# Fitting a minibinder to Leptospira ribonuclease HI

How can a small protein hold on to a surface that is mostly polar? The site on ribonuclease HI from Leptospira interrogans mixes asparagines, acids, lysines and loop backbone with a few nonpolar and aromatic side chains. Covering a polar group strips away its water, so a binder must repay that cost through hydrogen bonds and close packing.

The target sequence: MITIYCDGASKGNPGPSSIGIVAYIHEKEEFRISERIGETTNNVAEWSALKKGIEECISRKFDSIHAYMDSELVVKQVNGKYKVKHPNLLEYKKEVDKLISSLHSFQITHVPREKIQSRINSQTKPFENKKLL

The starting minibinder, 84 residues long: QGITLKDIEEMIKAREEGDLDVTLDIIAEKLTDKQIRKMLEALTGFPVGEGVSKYDLAFNLMQEMFSSKEKFKKGLEMMFKMIQ

Here is the predicted structure of the unmutated complex.
Amino acid sequence: MITIYCDGASKGNPGPSSIGIVAYIHEKEEFRISERIGETTNNVAEWSALKKGIEECISRKFDSIHAYMDSELVVKQVNGKYKVKHPNLLEYKKEVDKLISSLHSFQITHVPREKIQSRINSQTKPFENKKLL
Amino acid sequence: QGITLKDIEEMIKAREEGDLDVTLDIIAEKLTDKQIRKMLEALTGFPVGEGVSKYDLAFNLMQEMFSSKEKFKKGLEMMFKMIQ
Repeated sequence: MITIYCDGASKGNPGPSSIGIVAYIHEKEEFRISERIGETTNNVAEWSALKKGIEECISRKFDSIHAYMDSELVVKQVNGKYKVKHPNLLEYKKEVDKLISSLHSFQITHVPREKIQSRINSQTKPFENKKLL
Repeated sequence: QGITLKDIEEMIKAREEGDLDVTLDIIAEKLTDKQIRKMLEALTGFPVGEGVSKYDLAFNLMQEMFSSKEKFKKGLEMMFKMIQ
């Protein structure tokens, strides 16, 4: 079981965007990612962070993932709790669902923004762009 | 014409049922481009760039409102102030 904390941030909606992922086994950090992803929306940045986090876990041969995010929208969309039919939103969901289907187990949990920011920001010091709430 | 108390009540119920389309349709139908942009800036902390269609603005606002309970509440409070 690997645990990931994922966050996407945009400076504007749309605007310059970035993603951050930090991963743990038990309480030891396994990896982290901080990267710019171009001009996009807050929601696309959040989905991109989740997708990248899962992809990295798979590439490292982890097949049981627990993801944490501060976006209730993304968490409930992944879990099928929100009913949205827009093509752009469905495209990211389809990609993530395909990745999840290859896993032995997957779980996603919504957490308050401060829990995500403390884990990502403390390890990405030159990182100045964070999601505003 | 503009947003009503009934619209707000429908959005509250729709969130409880997980129906984002109700909120999207109300935003797109009842709010102006300027109202949506003002709300997006309040929820994100950043001004909205040029060249974004009204439908995309409405879609983005719906997504911001559903990202947390706090943002949903703030969005409803702003809309409530728009009622005549």

All structures and binding outcomes here are computational estimates, and none has been measured.

At the start, the binder's fourth helix supplies much of the interface, running past target Asn42, Asn43, Glu72, Leu73, Tyr82 and His86. A binder loop meets the target loop from Lys11 to Pro14. Each round makes substitutions in the binder and compares the result with the parent, the best design up to that point.

## Round 1: F46N+S67H+K69T

When introduced into this binder, F46N+S67H+K69T is predicted to improve binding greatly. Binder loop residue Phe46 lies against target Lys11 and Gly12; asparagine keeps the Lys11 contact and hydrogen-bonds to the backbone of target Ser10. In the fourth helix, His67 retains serine's backbone hydrogen bond with target Glu72 and adds packing against Asp70 and Ser71. Position 69 only grazes Glu72 either way.

Polar side chains plausibly suit these polar patches, but no single substitution can take the credit. This variant becomes the parent.

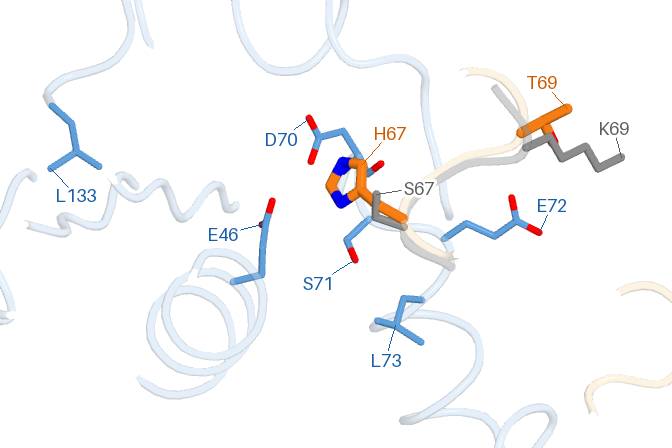
S67H and K69T near target Asp70, Ser71 and Glu72, with old side chains gray, new ones orange and target residues blue. These views use one predicted model apiece and draw its polar contacts as dashes; a bond that most other predictions lack is treated as absent in the text.

## Round 2: N46Q

The N46Q form of the binder is modelled to grip the target about as tightly. The longer amide still rests on target Lys11 but loses the hydrogen bond to Ser10, which therefore seems dispensable. The parent keeps Asn46.

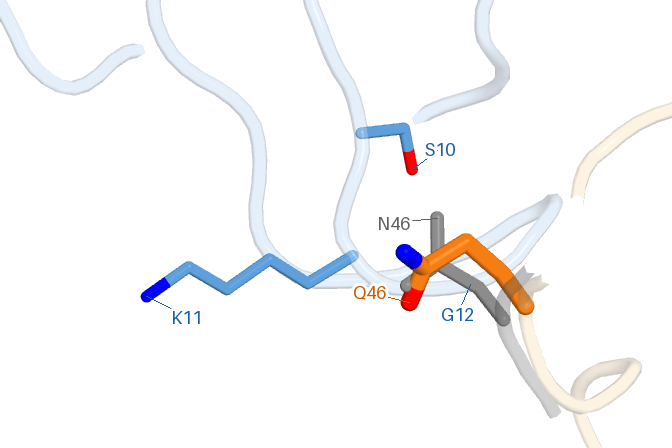
N46Q beside target Ser10, Lys11 and Gly12.

## Round 3: L20M+N46Q+H67S

L20M+N46Q+H67S is expected to weaken binding severely. In the parent, Leu20 of the second helix packs against target Tyr82, while Asn46 and His67 make the contacts already described. The variant has no reliable placement, so its contacts cannot be read. Since N46Q alone is tolerated, suspicion falls on the other substitutions or the combination.

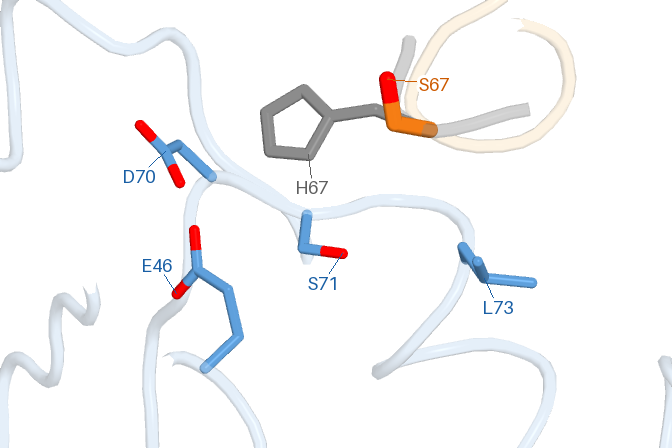
H67S with target Glu46, Asp70, Ser71 and Leu73.

## Round 4: H67I

Here is what H67I does to this binder: it sharply lowers predicted affinity. The backbone hydrogen bond with target Glu72 survives, but the packing against Asp70 and Ser71 disappears. A flat, polar imidazole probably suits that acid and hydroxyl better than a branched hydrocarbon does. His67 stays.

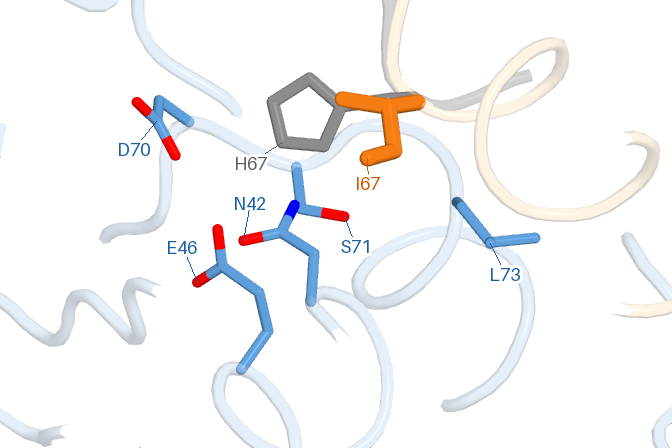
H67I near target Glu46, Asp70 and Ser71.

## Round 5: G18I

Introduced into the binder, G18I gives a computed affinity that is compromised. Gly18, in a loop, brushes target Lys81 and Tyr82, whereas isoleucine finds no stable contact. Glycine can adopt backbone angles that isoleucine cannot, so the cost may lie in the shape of the loop.

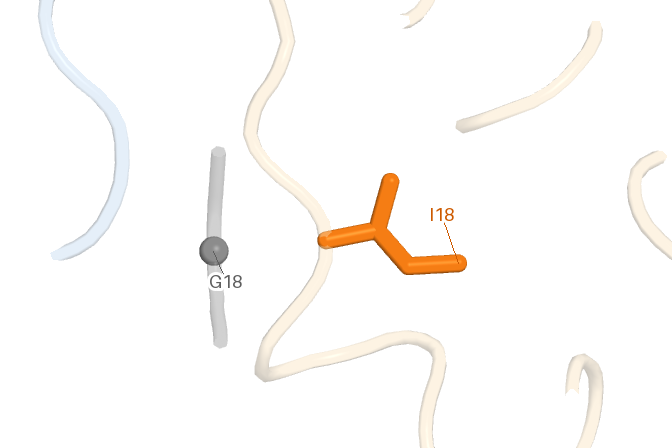
G18I, with the old binder laid onto the new pose and no target residue near enough to draw.

## Round 6: D25E

In this binder, D25E has essentially no predicted effect on binding. Neither acid makes lasting contact with the target from this position in the second helix, and the charge is conserved. The parent is unchanged.

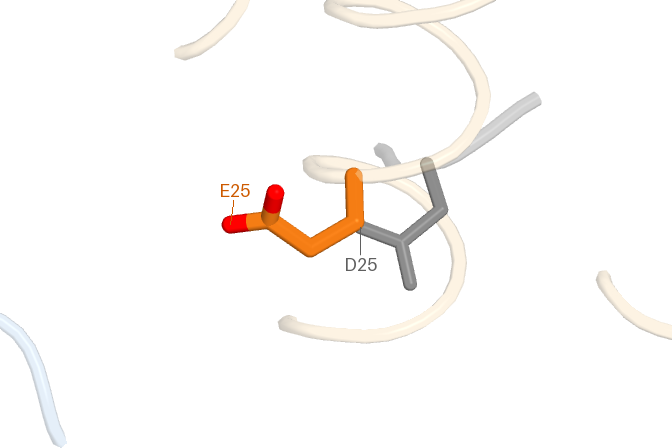
D25E, with no target residue close enough to draw.

## Round 7: E64F

The E64F form is predicted to hold the target less tightly. Glu64, in the fourth helix, hydrogen-bonds to target Asn13 and Asn42. Phenylalanine still packs on Asn42 but cannot replace those bonds, and binder Asn46 also loses its bond to Ser10. The likely lesson is that covering an amide is a poor substitute for pairing with it.

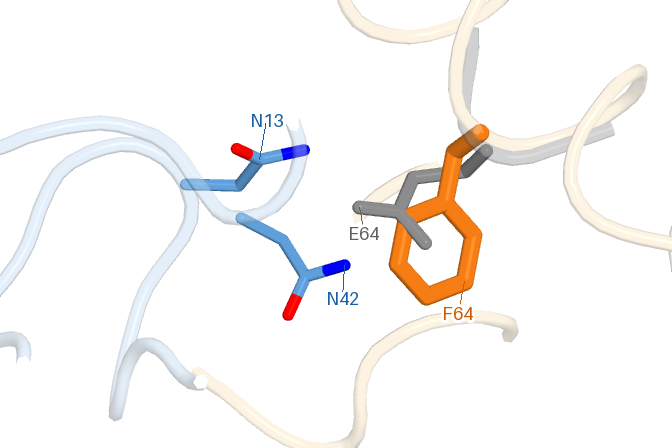
E64F beside target Asn13 and Asn42.

## Round 8: F66V

F66V is expected to weaken binding. Phe66, also in the fourth helix, packs against target Leu73 and Tyr82 and forms a backbone hydrogen bond with Leu73. Valine touches the same residues but loses the bond. Its small, beta-branched side chain may fill the space poorly, and it is less favorable in a helix.

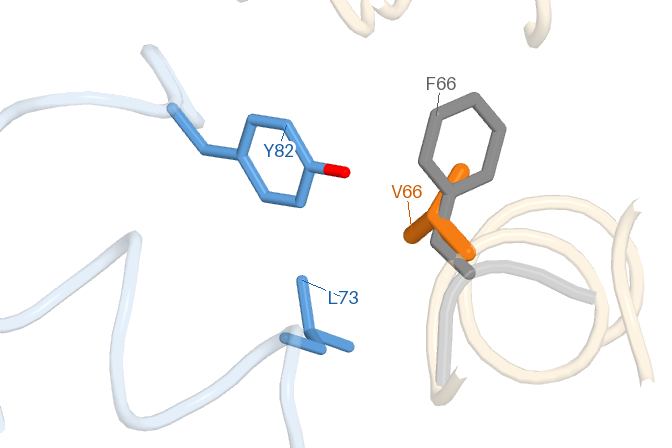
F66V against target Leu73 and Tyr82.

## Round 9: F66L

As for F66L, it keeps computed affinity roughly unchanged. Leucine only skims target Glu72, Leu73 and Tyr82, and it too lacks phenylalanine's backbone bond. The contacts thus do not explain why it fares better than valine; greater size or helix preference might. An aromatic ring appears optional, though the parent retains Phe66.

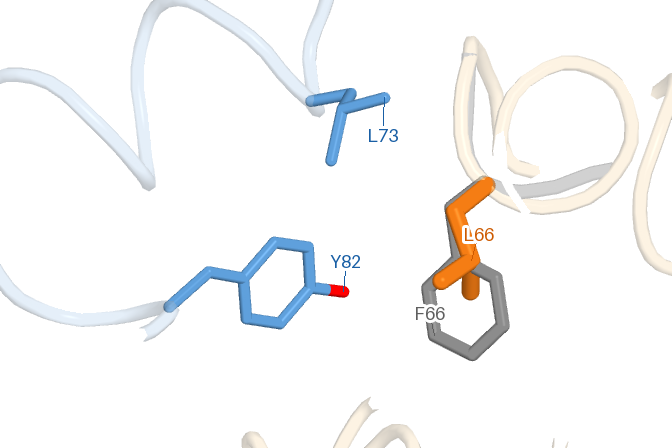
F66L against target Leu73 and Tyr82.

## Round 10: T44N

With T44N, the modelled affinity is approximately conserved. Thr44, in the third helix, makes only glancing contact with target Asn13 and Asn42. Asparagine packs on Asn13 and hydrogen-bonds to Asn42 and the backbone of Ser10 and Gly12, while binder Asn46 loses its Ser10 bond. That trade, plus the cost of displacing water, may cancel the gain. Thr44 stays.

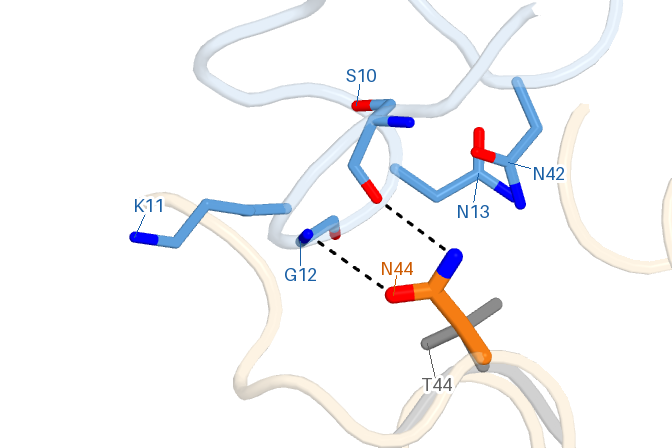
T44N among target Ser10, Gly12, Asn13 and Asn42.

## Round 11: L20Q+H67Y+S68P

When introduced together, L20Q+H67Y+S68P is predicted to impair binding heavily. The parent has Leu20 on target Tyr82, His67 on Asp70 and Ser71, and loop residue Ser68 at the fringe of Glu72. No trustworthy pose emerges for the variant. Lost nonpolar packing, a larger ring and proline's constrained backbone are all possible causes that cannot be separated here.

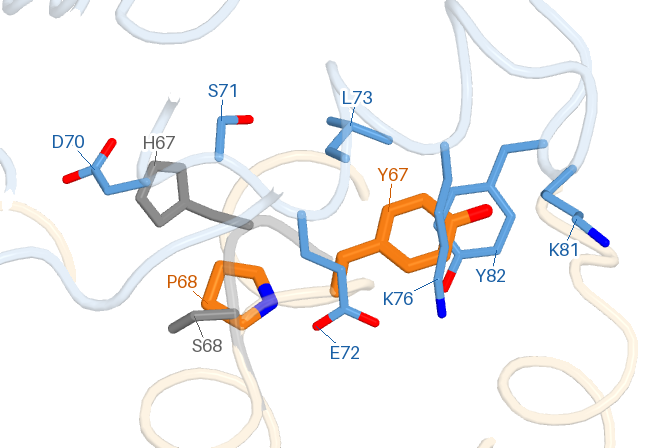
H67Y and S68P, with the variant laid onto the parent's pose near target Asp70, Ser71 and Glu72.

## Round 12: Y55F

The Y55F form is modelled to grip the target far more tightly. Tyr55, in the fourth helix, has no persistent target contact, but phenylalanine packs against target His86. Binder Leu20 also gains contact with target Leu73. Removing the hydroxyl may let the ring settle against the histidine without burying a polar group. This variant is the new parent.

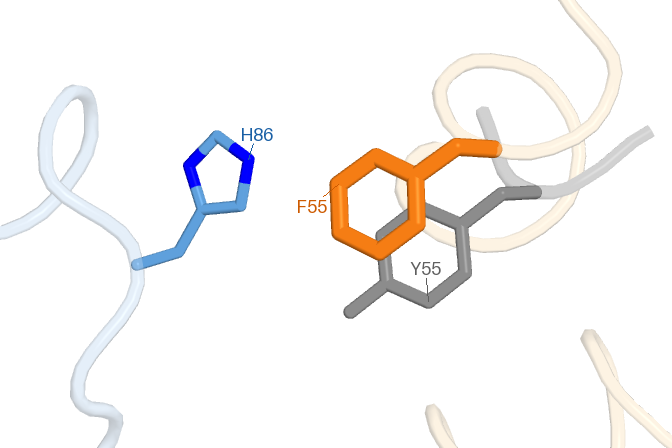
Y55F beside target His86.

## Round 13: Q63Y

Q63Y is expected to weaken binding substantially. From the fourth helix, Gln63 packs on target Asn43 and Leu73 and hydrogen-bonds to Asn43. Tyrosine keeps the packing and reaches Leu89, but gives up the bond.

Elsewhere, binder Arg15 loses its hydrogen bond to target Tyr82, Leu20 its backbone bond with Lys83, and Asp21 its packing on Val84. The bulky ring may be levering that side of the binder away.

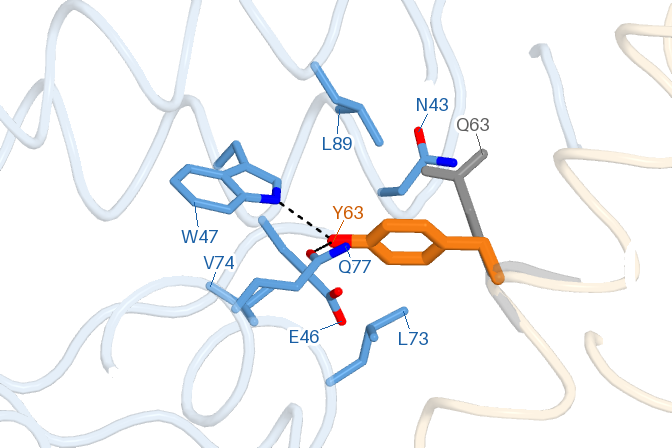
Q63Y among target Asn43, Leu73 and Leu89.

## Round 14: V48T

What V48T does to the binder is lower its predicted affinity. Valine and threonine are similar in shape, and each only grazes target Asn13 from this loop, so local contacts offer little explanation. Farther off, binder Arg15 loses its bond to target Tyr82 and Leu20 leaves Leu73, hinting at a shifted pose.

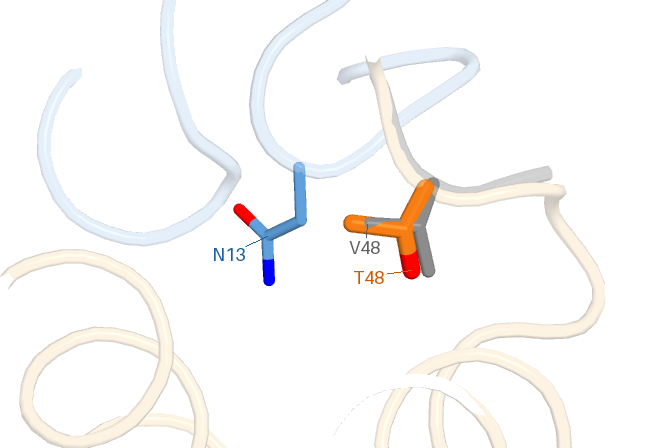
V48T next to target Asn13.

## Round 15: F66E

Introduced into the binder, F66E gives an expected affinity that is badly compromised. Glutamate still touches target Leu73 but loses the backbone bond to it and the packing on Tyr82. Binder Arg15, Gly18 and Leu20 lose contacts with target Tyr82, Lys83 and Leu73, respectively. A new salt bridge from binder Asp21 to target Lys85 does not make up the difference. Since leucine is tolerated here, placing a charge against a nonpolar patch is the probable problem.

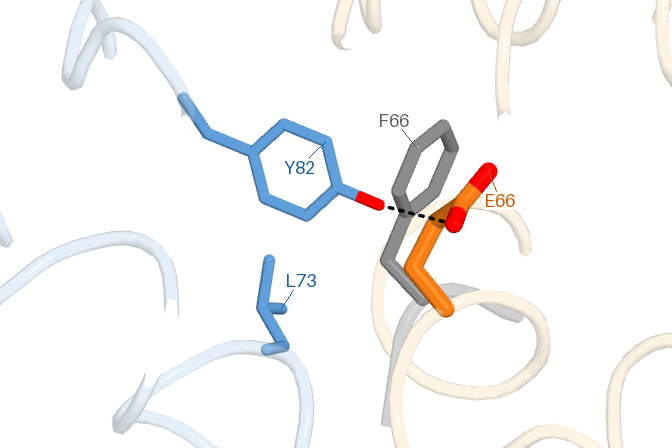
F66E against target Leu73 and Tyr82.

## Round 16: F59I

In this binder, F59I is predicted to improve binding greatly. Phe59, in the fourth helix, packs on target His86 and Leu89, while isoleucine touches only Leu89. Yet binder Leu20 gains packing on target Gln77 and Lys83, and binder Thr44 hydrogen-bonds to target Asn13. The smaller side chain may let the whole binder seat more closely. This variant becomes the parent.

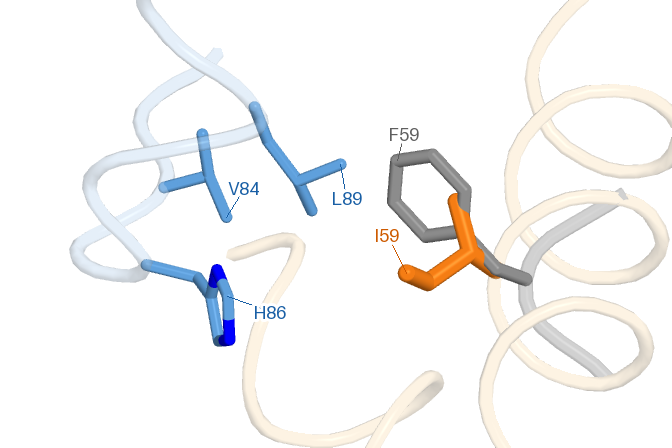
F59I near target Val84, His86 and Leu89.

## Round 17: D19Q+H67F+S68D

The D19Q+H67F+S68D form is computed to grip the target far less tightly. In the parent, loop residues Asp19 and Ser68 lightly touch target Lys83 and Glu72, respectively, and His67 packs on Asp70 and Ser71. The variant cannot be placed with confidence. Losing the polar imidazole or adding an acid near Glu72 could hurt, but neither is isolated.

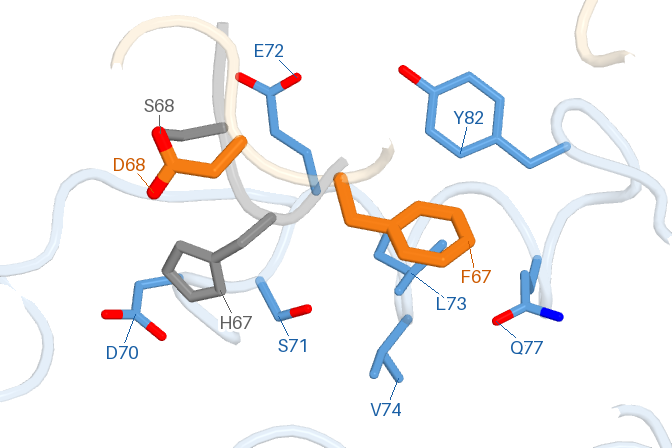
H67F and S68D, with the variant laid onto the parent's pose near target Asp70, Ser71 and Glu72.

## The final design and the target's preferences

The best design comes from round 16 and carries F46N+Y55F+F59I+S67H+K69T. It has a confidently modelled interface and is predicted to bind far better than the start.

Its sequence: QGITLKDIEEMIKAREEGDLDVTLDIIAEKLTDKQIRKMLEALTGNPVGEGVSKFDLAINLMQEMFHSTEKFKKGLEMMFKMIQ

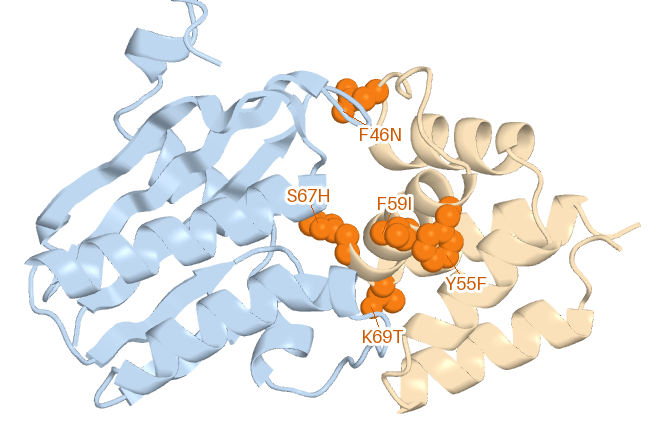
The whole final complex, with the target pale blue, the binder pale orange and side chains that differ from the start as orange spheres.

Against the target's polar patches, the predictions favor polar partners: binder Gln63 for Asn43, Glu64 for Asn42, and His67 beside Asp70 and Ser71. Every variant replacing His67 fares much worse, although only isoleucine is tried alone. At binder position 46, either asparagine or glutamine serves beside target Lys11.

Elsewhere, the predictions favor nonpolar side chains of suitable size: binder Phe55 on target His86, Ile59 on Leu89, and phenylalanine or leucine at 66 by Leu73 and Tyr82. Binder Leu20 packs across target Leu73, Gln77 and Tyr82 to Val84, and binder Arg15 forms a salt bridge with target Glu72, though neither is varied alone. The binder loops do better with Gly18 and Val48 than with the alternatives tried.

The predictions argue against aromatic replacements for Gln63 or Glu64, and against valine or especially glutamate at 66. Extra hydrogen bonds or a new salt bridge need not help, so each substitution should be judged by how the whole interface settles around it.